Mutations in a minibinder designed against a Paenibacillus DUF1128 family protein

The target was a DUF1128 family protein from Paenibacillus, modelled with the sequence: MDLTKPSQENVEYMIEGIKTKLKMASAAAMQASAFSVNNYEDILDVYEVTMGSDRLSISQVEALVSELGRLRQK

The starting minibinder had the sequence: SMKEEAKEVWEALHKAEVYYLKAGNDELAFEYAPTAVALEMIMEDRFGEEVIDELHEMAEEVVEEIEKLFEELENQ

Predicted complex (target, then binder):
């Protein structure tokens, strides 16, 4: 997947990757289709932090999920 | 047990999240989602990865419960 190229397909790929990495059971608010290419760079930043970390603290995960909540809306 | 008590707390957080999403209030829903995910991490660490599967099943039940609530309100 070439994430340097913004697309809705890439947005949804990244959201699903985050959900899988975090093993989210409480993912009702994280439906991949609720995220827009309009926020692509910010979503990519969250994705890179989430996927690039060997070990995320509870506080880091809370912050990442909270930031995604902000990015869910246009 | 601590496991069952933790599951009850998680369920309450997730119900609030789903309720507010269904009501169209994403901002309030996201007051609960970060904490619910944090609790999932704590539970996995303390009770093992099996609890995550249990939470996924509970999440489906919560969604169904909240959908039935909204359906009932619409039929009044």

All structures and effects below were computed, with each outcome decided by a predicted interface and none by an experiment.

The first design changed binder methionine 41 to tryptophan and ranked lower than the starting sequence, which remained the working design. Met41, in helix 2, had packed against target Ile58 and Val61. The mutant could not be placed reliably on the target, perhaps because the rigid indole did not fit where a flexible chain had.

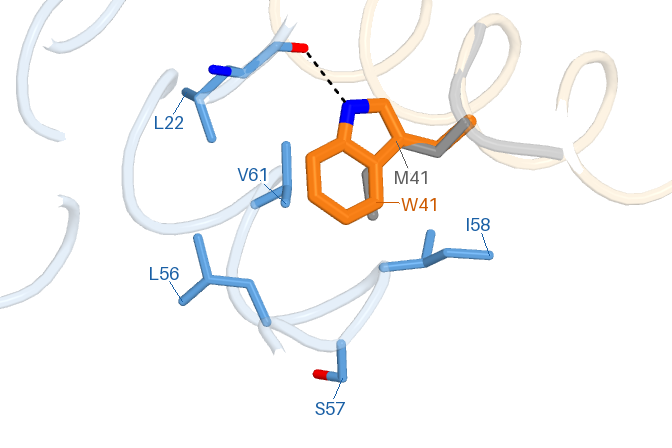
Methionine 41 to tryptophan near target Ile58 and Val61, with the old side chain gray, the new one orange and target residues blue. In every panel, a dashed line is a polar contact in that particular model; the text follows the consensus of the predictions, so the two can differ.

Mutating binder glutamate 17 to lysine together with proline 34 to lysine was predicted to be very harmful. Glu17, in helix 1, had hydrogen-bonded to the backbone of target Ala29, while Pro34, in helix 2, had rested on target Glu62, Val65 and Ser66. No dependable complex emerged, and either the lost hydrogen-bond acceptor or crowding at position 34 could have been responsible.

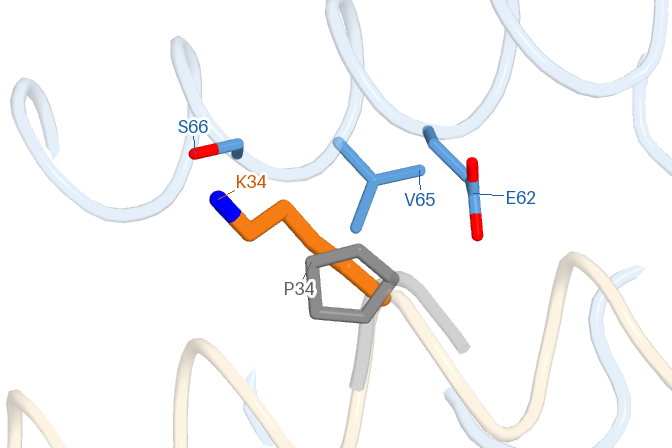
Proline 34 to lysine, overlaid on the earlier design's pose, beside target Glu62, Val65 and Ser66.

Changing binder alanine 59 to threonine left the ranking essentially unchanged and was not kept. This helix 3 residue went from grazing target Ala25 to packing against it, apparently too small a gain to matter.

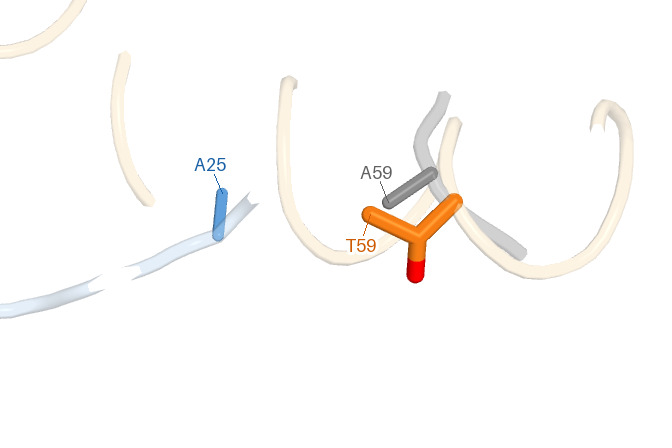
Alanine 59 to threonine beside target Ala25.

With binder alanine 33 mutated to arginine, the design came out far behind in the prediction. Ala33, in helix 2, had only brushed target Ser26 and Val65, and the mutant's position on the target was uncertain. The largely nonpolar surroundings probably could not accommodate a long, charged side chain.

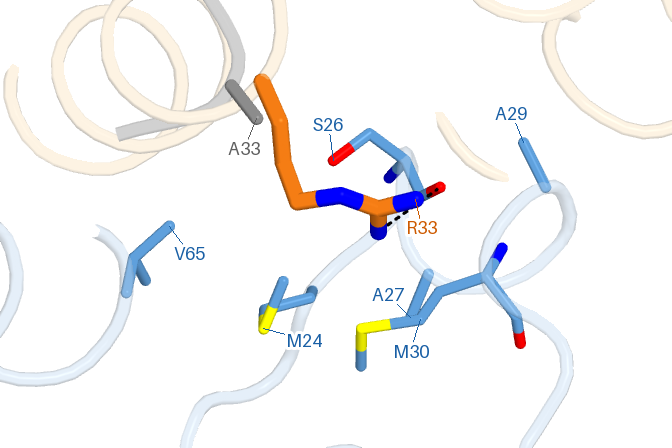
Alanine 33 to arginine among target Met24, Ser26, Met30 and Val65.

The mutation of binder leucine 55 to proline ranked far lower. Leu55 had made little contact with target Ala25, yet the mutant gave no reliable binding mode. Proline lacks the amide hydrogen that helical hydrogen bonds require, so it probably disturbed helix 3.

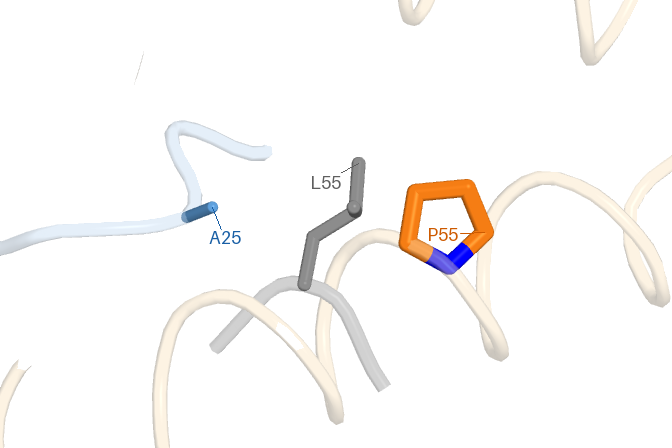
Leucine 55 to proline near target Ala25.

Shortening binder glutamate 44 to aspartate was predicted to be harmless, though it brought no gain and was not retained. Both residues formed a salt bridge from helix 2 to target Lys23, suggesting that the flexible lysine could accommodate either length.

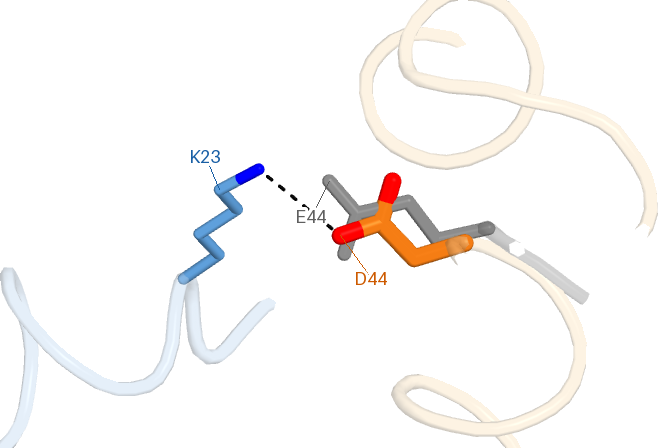
Glutamate 44 to aspartate beside target Lys23.

The next design combined binder phenylalanine 30 to tryptophan with histidine 56 to phenylalanine, and the modelled interface improved. In helix 2, Trp30 kept the contacts of Phe30 with target Ala29, Val65, Gly69 and Arg72 and also reached the hydrophobic Met30, Phe35 and Leu68. In helix 3, His56 had touched target Ala25 and hydrogen-bonded to the Met24 backbone, whereas Phe56 lay across Lys23, Met24 and Ala25. Binder Glu17 gained a hydrogen bond to the target Ala28 backbone, and binder Asp26 lost its salt bridge to target Arg72. Greater nonpolar burial plausibly explained the gain, although neither mutation was made alone. Both entered the working design.

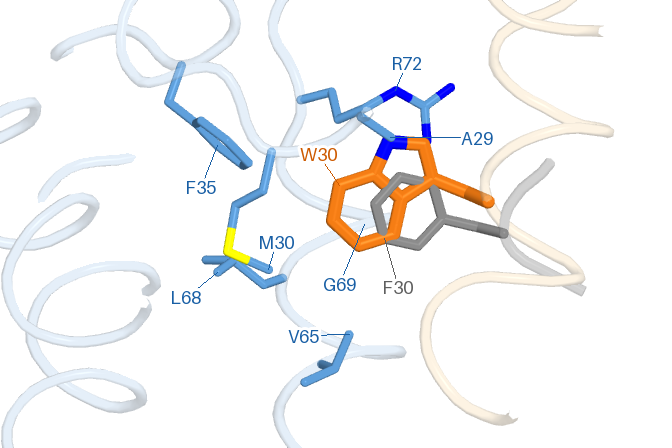
Phenylalanine 30 to tryptophan among target Met30, Phe35, Val65, Leu68 and Arg72.

On this background, binder proline 34 to threonine ranked lower and was set aside. Threonine kept the contacts with target Glu62 and Val65 but lost Ser66. The binder regained the Asp26 salt bridge and added a hydrogen bond from Trp30 to the target Val65 backbone, so the contacts did not clearly explain the decline.

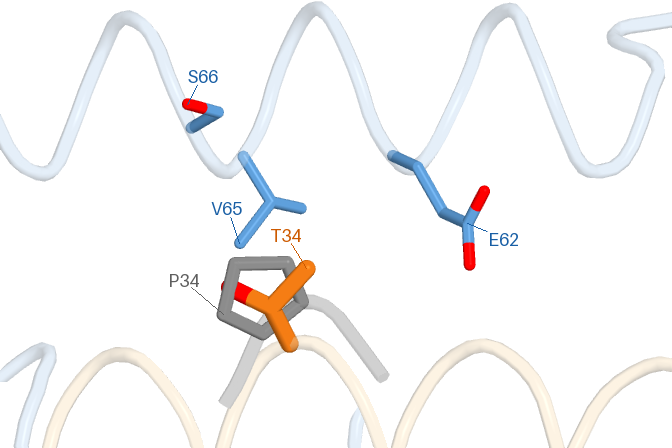
Proline 34 to threonine beside target Glu62, Val65 and Ser66.

The modelled interface deteriorated when binder tryptophan 30 was changed to glutamine. Gln30 hydrogen-bonded to the backbone of target Val65 but packed only against Gly69. One polar bond seemingly could not replace the indole's broad hydrophobic contact.

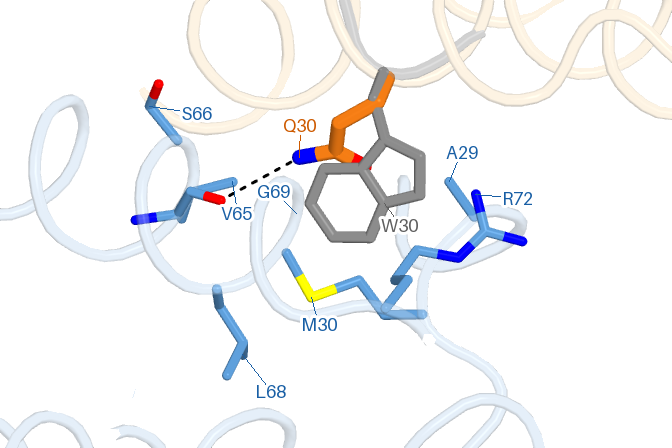
Tryptophan 30 to glutamine among target Ala29, Met30, Val65, Leu68 and Gly69.

A design pairing binder glutamate 27 to arginine with leucine 55 to tyrosine came out behind the working design. Glu27, in helix 2, had marginal contact with target Arg72, and Arg27 held no consistent contact; position 55 still only skimmed target Ala25. Although the Asp26 salt bridge returned, binder Glu17 lost its hydrogen bonds to the target Ala28 and Ala29 backbone, and binder Leu21 lost contact with Ala28. These indirect losses may have mattered, but could not be assigned to either mutation.

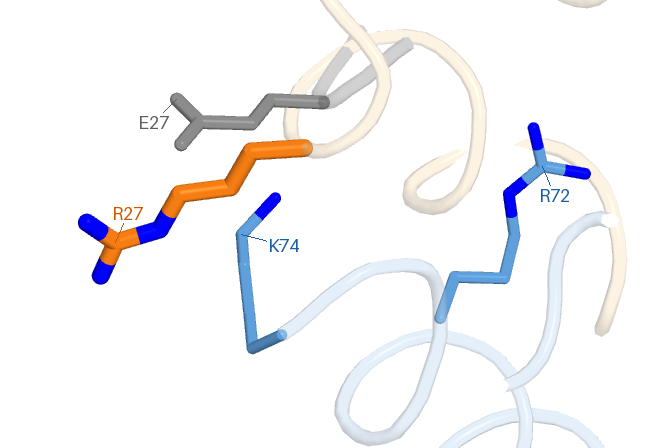
Glutamate 27 to arginine near target Arg72 and Lys74.

Mutating binder phenylalanine 56 to glycine was predicted to be harmful. Packing across target Lys23, Met24 and Ala25 shrank to a faint contact with Ala25, and hydrogen bonds from binder Glu17 to target Ala28 and from binder Glu40 to the target Ser26 side chain disappeared. Removing the ring probably left this target loop less supported, and glycine may also have loosened helix 3.

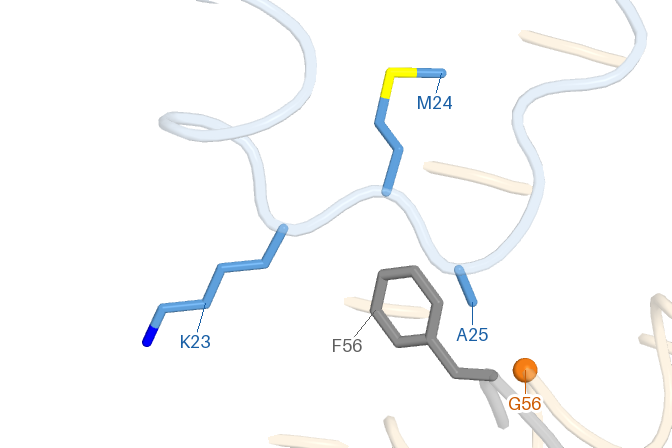
Phenylalanine 56 to glycine beside target Lys23, Met24 and Ala25.

Binder leucine 55 to proline, now made alongside Trp30 and Phe56, again ranked far lower. Leu55 had scarcely reached target Ala25, and the mutant had no trustworthy placement, consistent with damage to the helix.

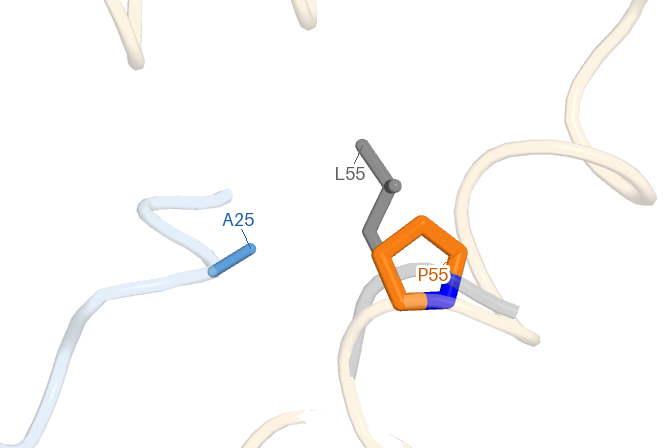
Leucine 55 to proline, with target Ala25 shown.

Changing binder alanine 33 to leucine put the design far ahead in the prediction. Where alanine had just reached target Ser26 and Val65, leucine packed against both and against Met24 and Met30. Binder Trp30 also gained a hydrogen bond to the target Ala29 backbone. Leucine appeared to fill a nonpolar hollow that alanine had left vacant and that had not suited arginine. It joined the working design.

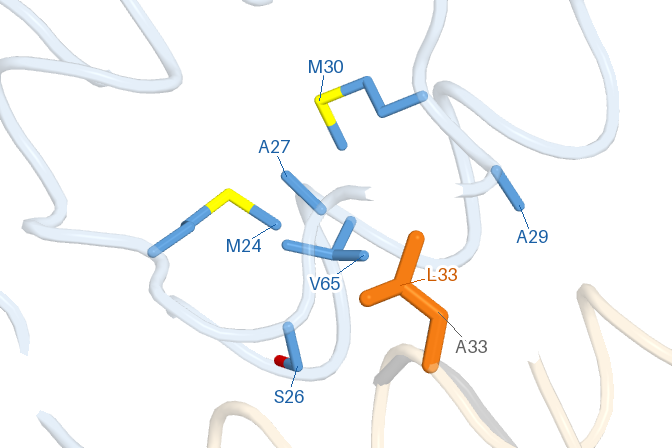
Alanine 33 to leucine among target Met24, Ser26, Met30 and Val65.

With Leu33 present, binder proline 34 to threonine ranked higher and was carried forward. Pro34 had by then contacted target Val65 and Ser66, whereas Thr34 contacted Glu62 and Val65. The Asp26 salt bridge returned, binder Trp30 moved its hydrogen bond from the backbone of target Ala29 to that of Val65, and binder Leu33 exchanged target Val65 for Ala27. Because the same mutation had ranked lower beside Ala33, its benefit appeared to depend on the neighbouring leucine, which may have changed how helix 2 sat.

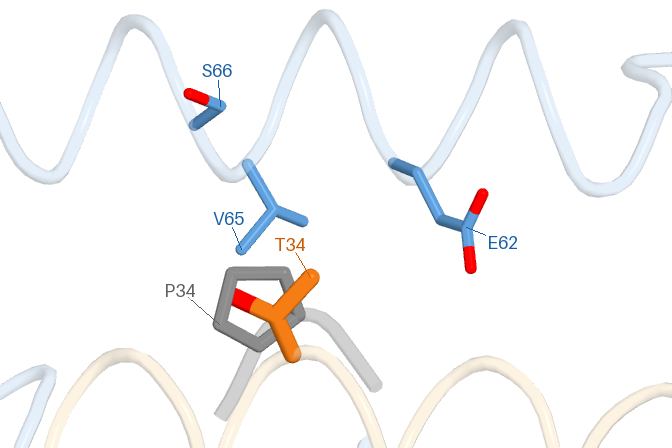
Proline 34 to threonine, with target Glu62, Val65 and Ser66 shown.

When binder glutamate 40 to tyrosine was combined with leucine 55 to valine, the modelled interface deteriorated sharply. Glu40, in helix 2, had hydrogen-bonded to the backbone of target Ala25 and Ser26; Tyr40 bonded instead to that of Leu22, Lys23 and Met24. Val55 made no persistent contact, and binder Trp10, Leu33 and Thr34 each lost some packing. Loss of the carboxylate's hold on the loop was a plausible cause, but valine, which is less suited to helices, may have contributed.

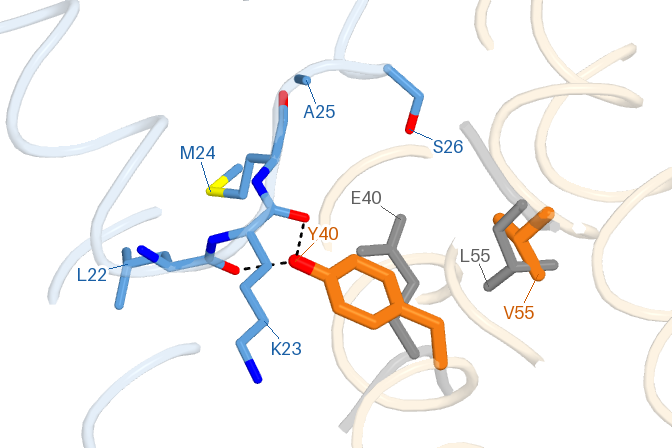
Glutamate 40 to tyrosine and leucine 55 to valine, with target Leu22 through Ser26.

The mutation of binder glutamate 17 to glutamine was predicted to be strongly harmful. Glu17 had hydrogen-bonded to target Ser26 and the backbone of Ala28 and Ala29, whereas Gln17 merely grazed Ser26, and nearby packing was rearranged. As the two residues are similar in size, the loop probably required the charged carboxylate and its paired acceptor oxygens.

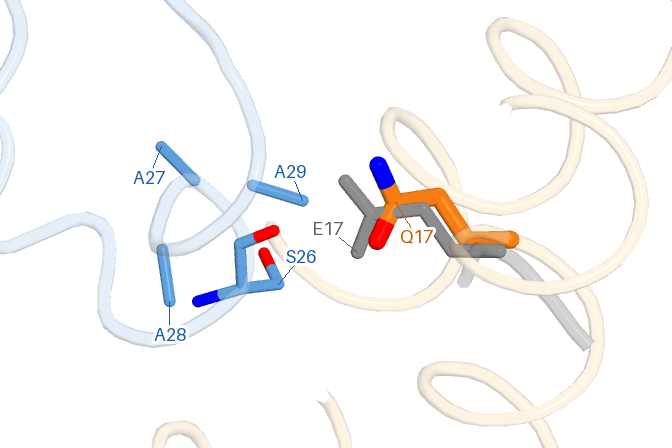
Glutamate 17 to glutamine beside target Ser26, Ala27, Ala28 and Ala29.

The best design overall carried Trp30, Leu33, Thr34 and Phe56, ranked far higher than the start and had a confidently predicted interface. Its sequence was: SMKEEAKEVWEALHKAEVYYLKAGNDELAWEYLTTAVALEMIMEDRFGEEVIDELFEMAEEVVEEIEKLFEELENQ

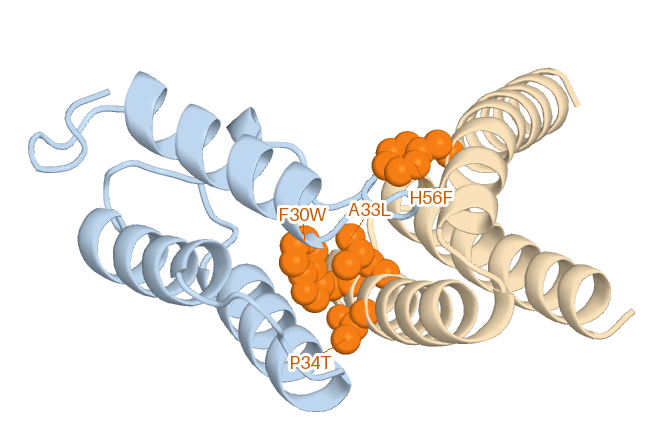
The final complex, with the target pale blue, the binder pale orange and side chains that differ from the start as orange spheres.

Overall, the predictions favored a binder that held the target loop from Lys23 to Met30 with both carboxylates and nonpolar side chains. Binder Glu17 and Glu40 hydrogen-bonded to the loop backbone, with the evidence clearest for Glu17, and either acidic residue at position 44 paired with target Lys23. Between that loop and the target helix bearing Val65, the preferred binder residues were a large aromatic at position 30 and leucine at 33, with threonine at 34 favored only beside that leucine. An aromatic ring at 56 covered the start of the loop, and a flexible methionine at 41 suited target Ile58 and Val61. The predictions disfavored arginine at 33, tryptophan at 41, removal of the rings at 30 or 56, loss of the carboxylate at 17, and proline at 55 within helix 3.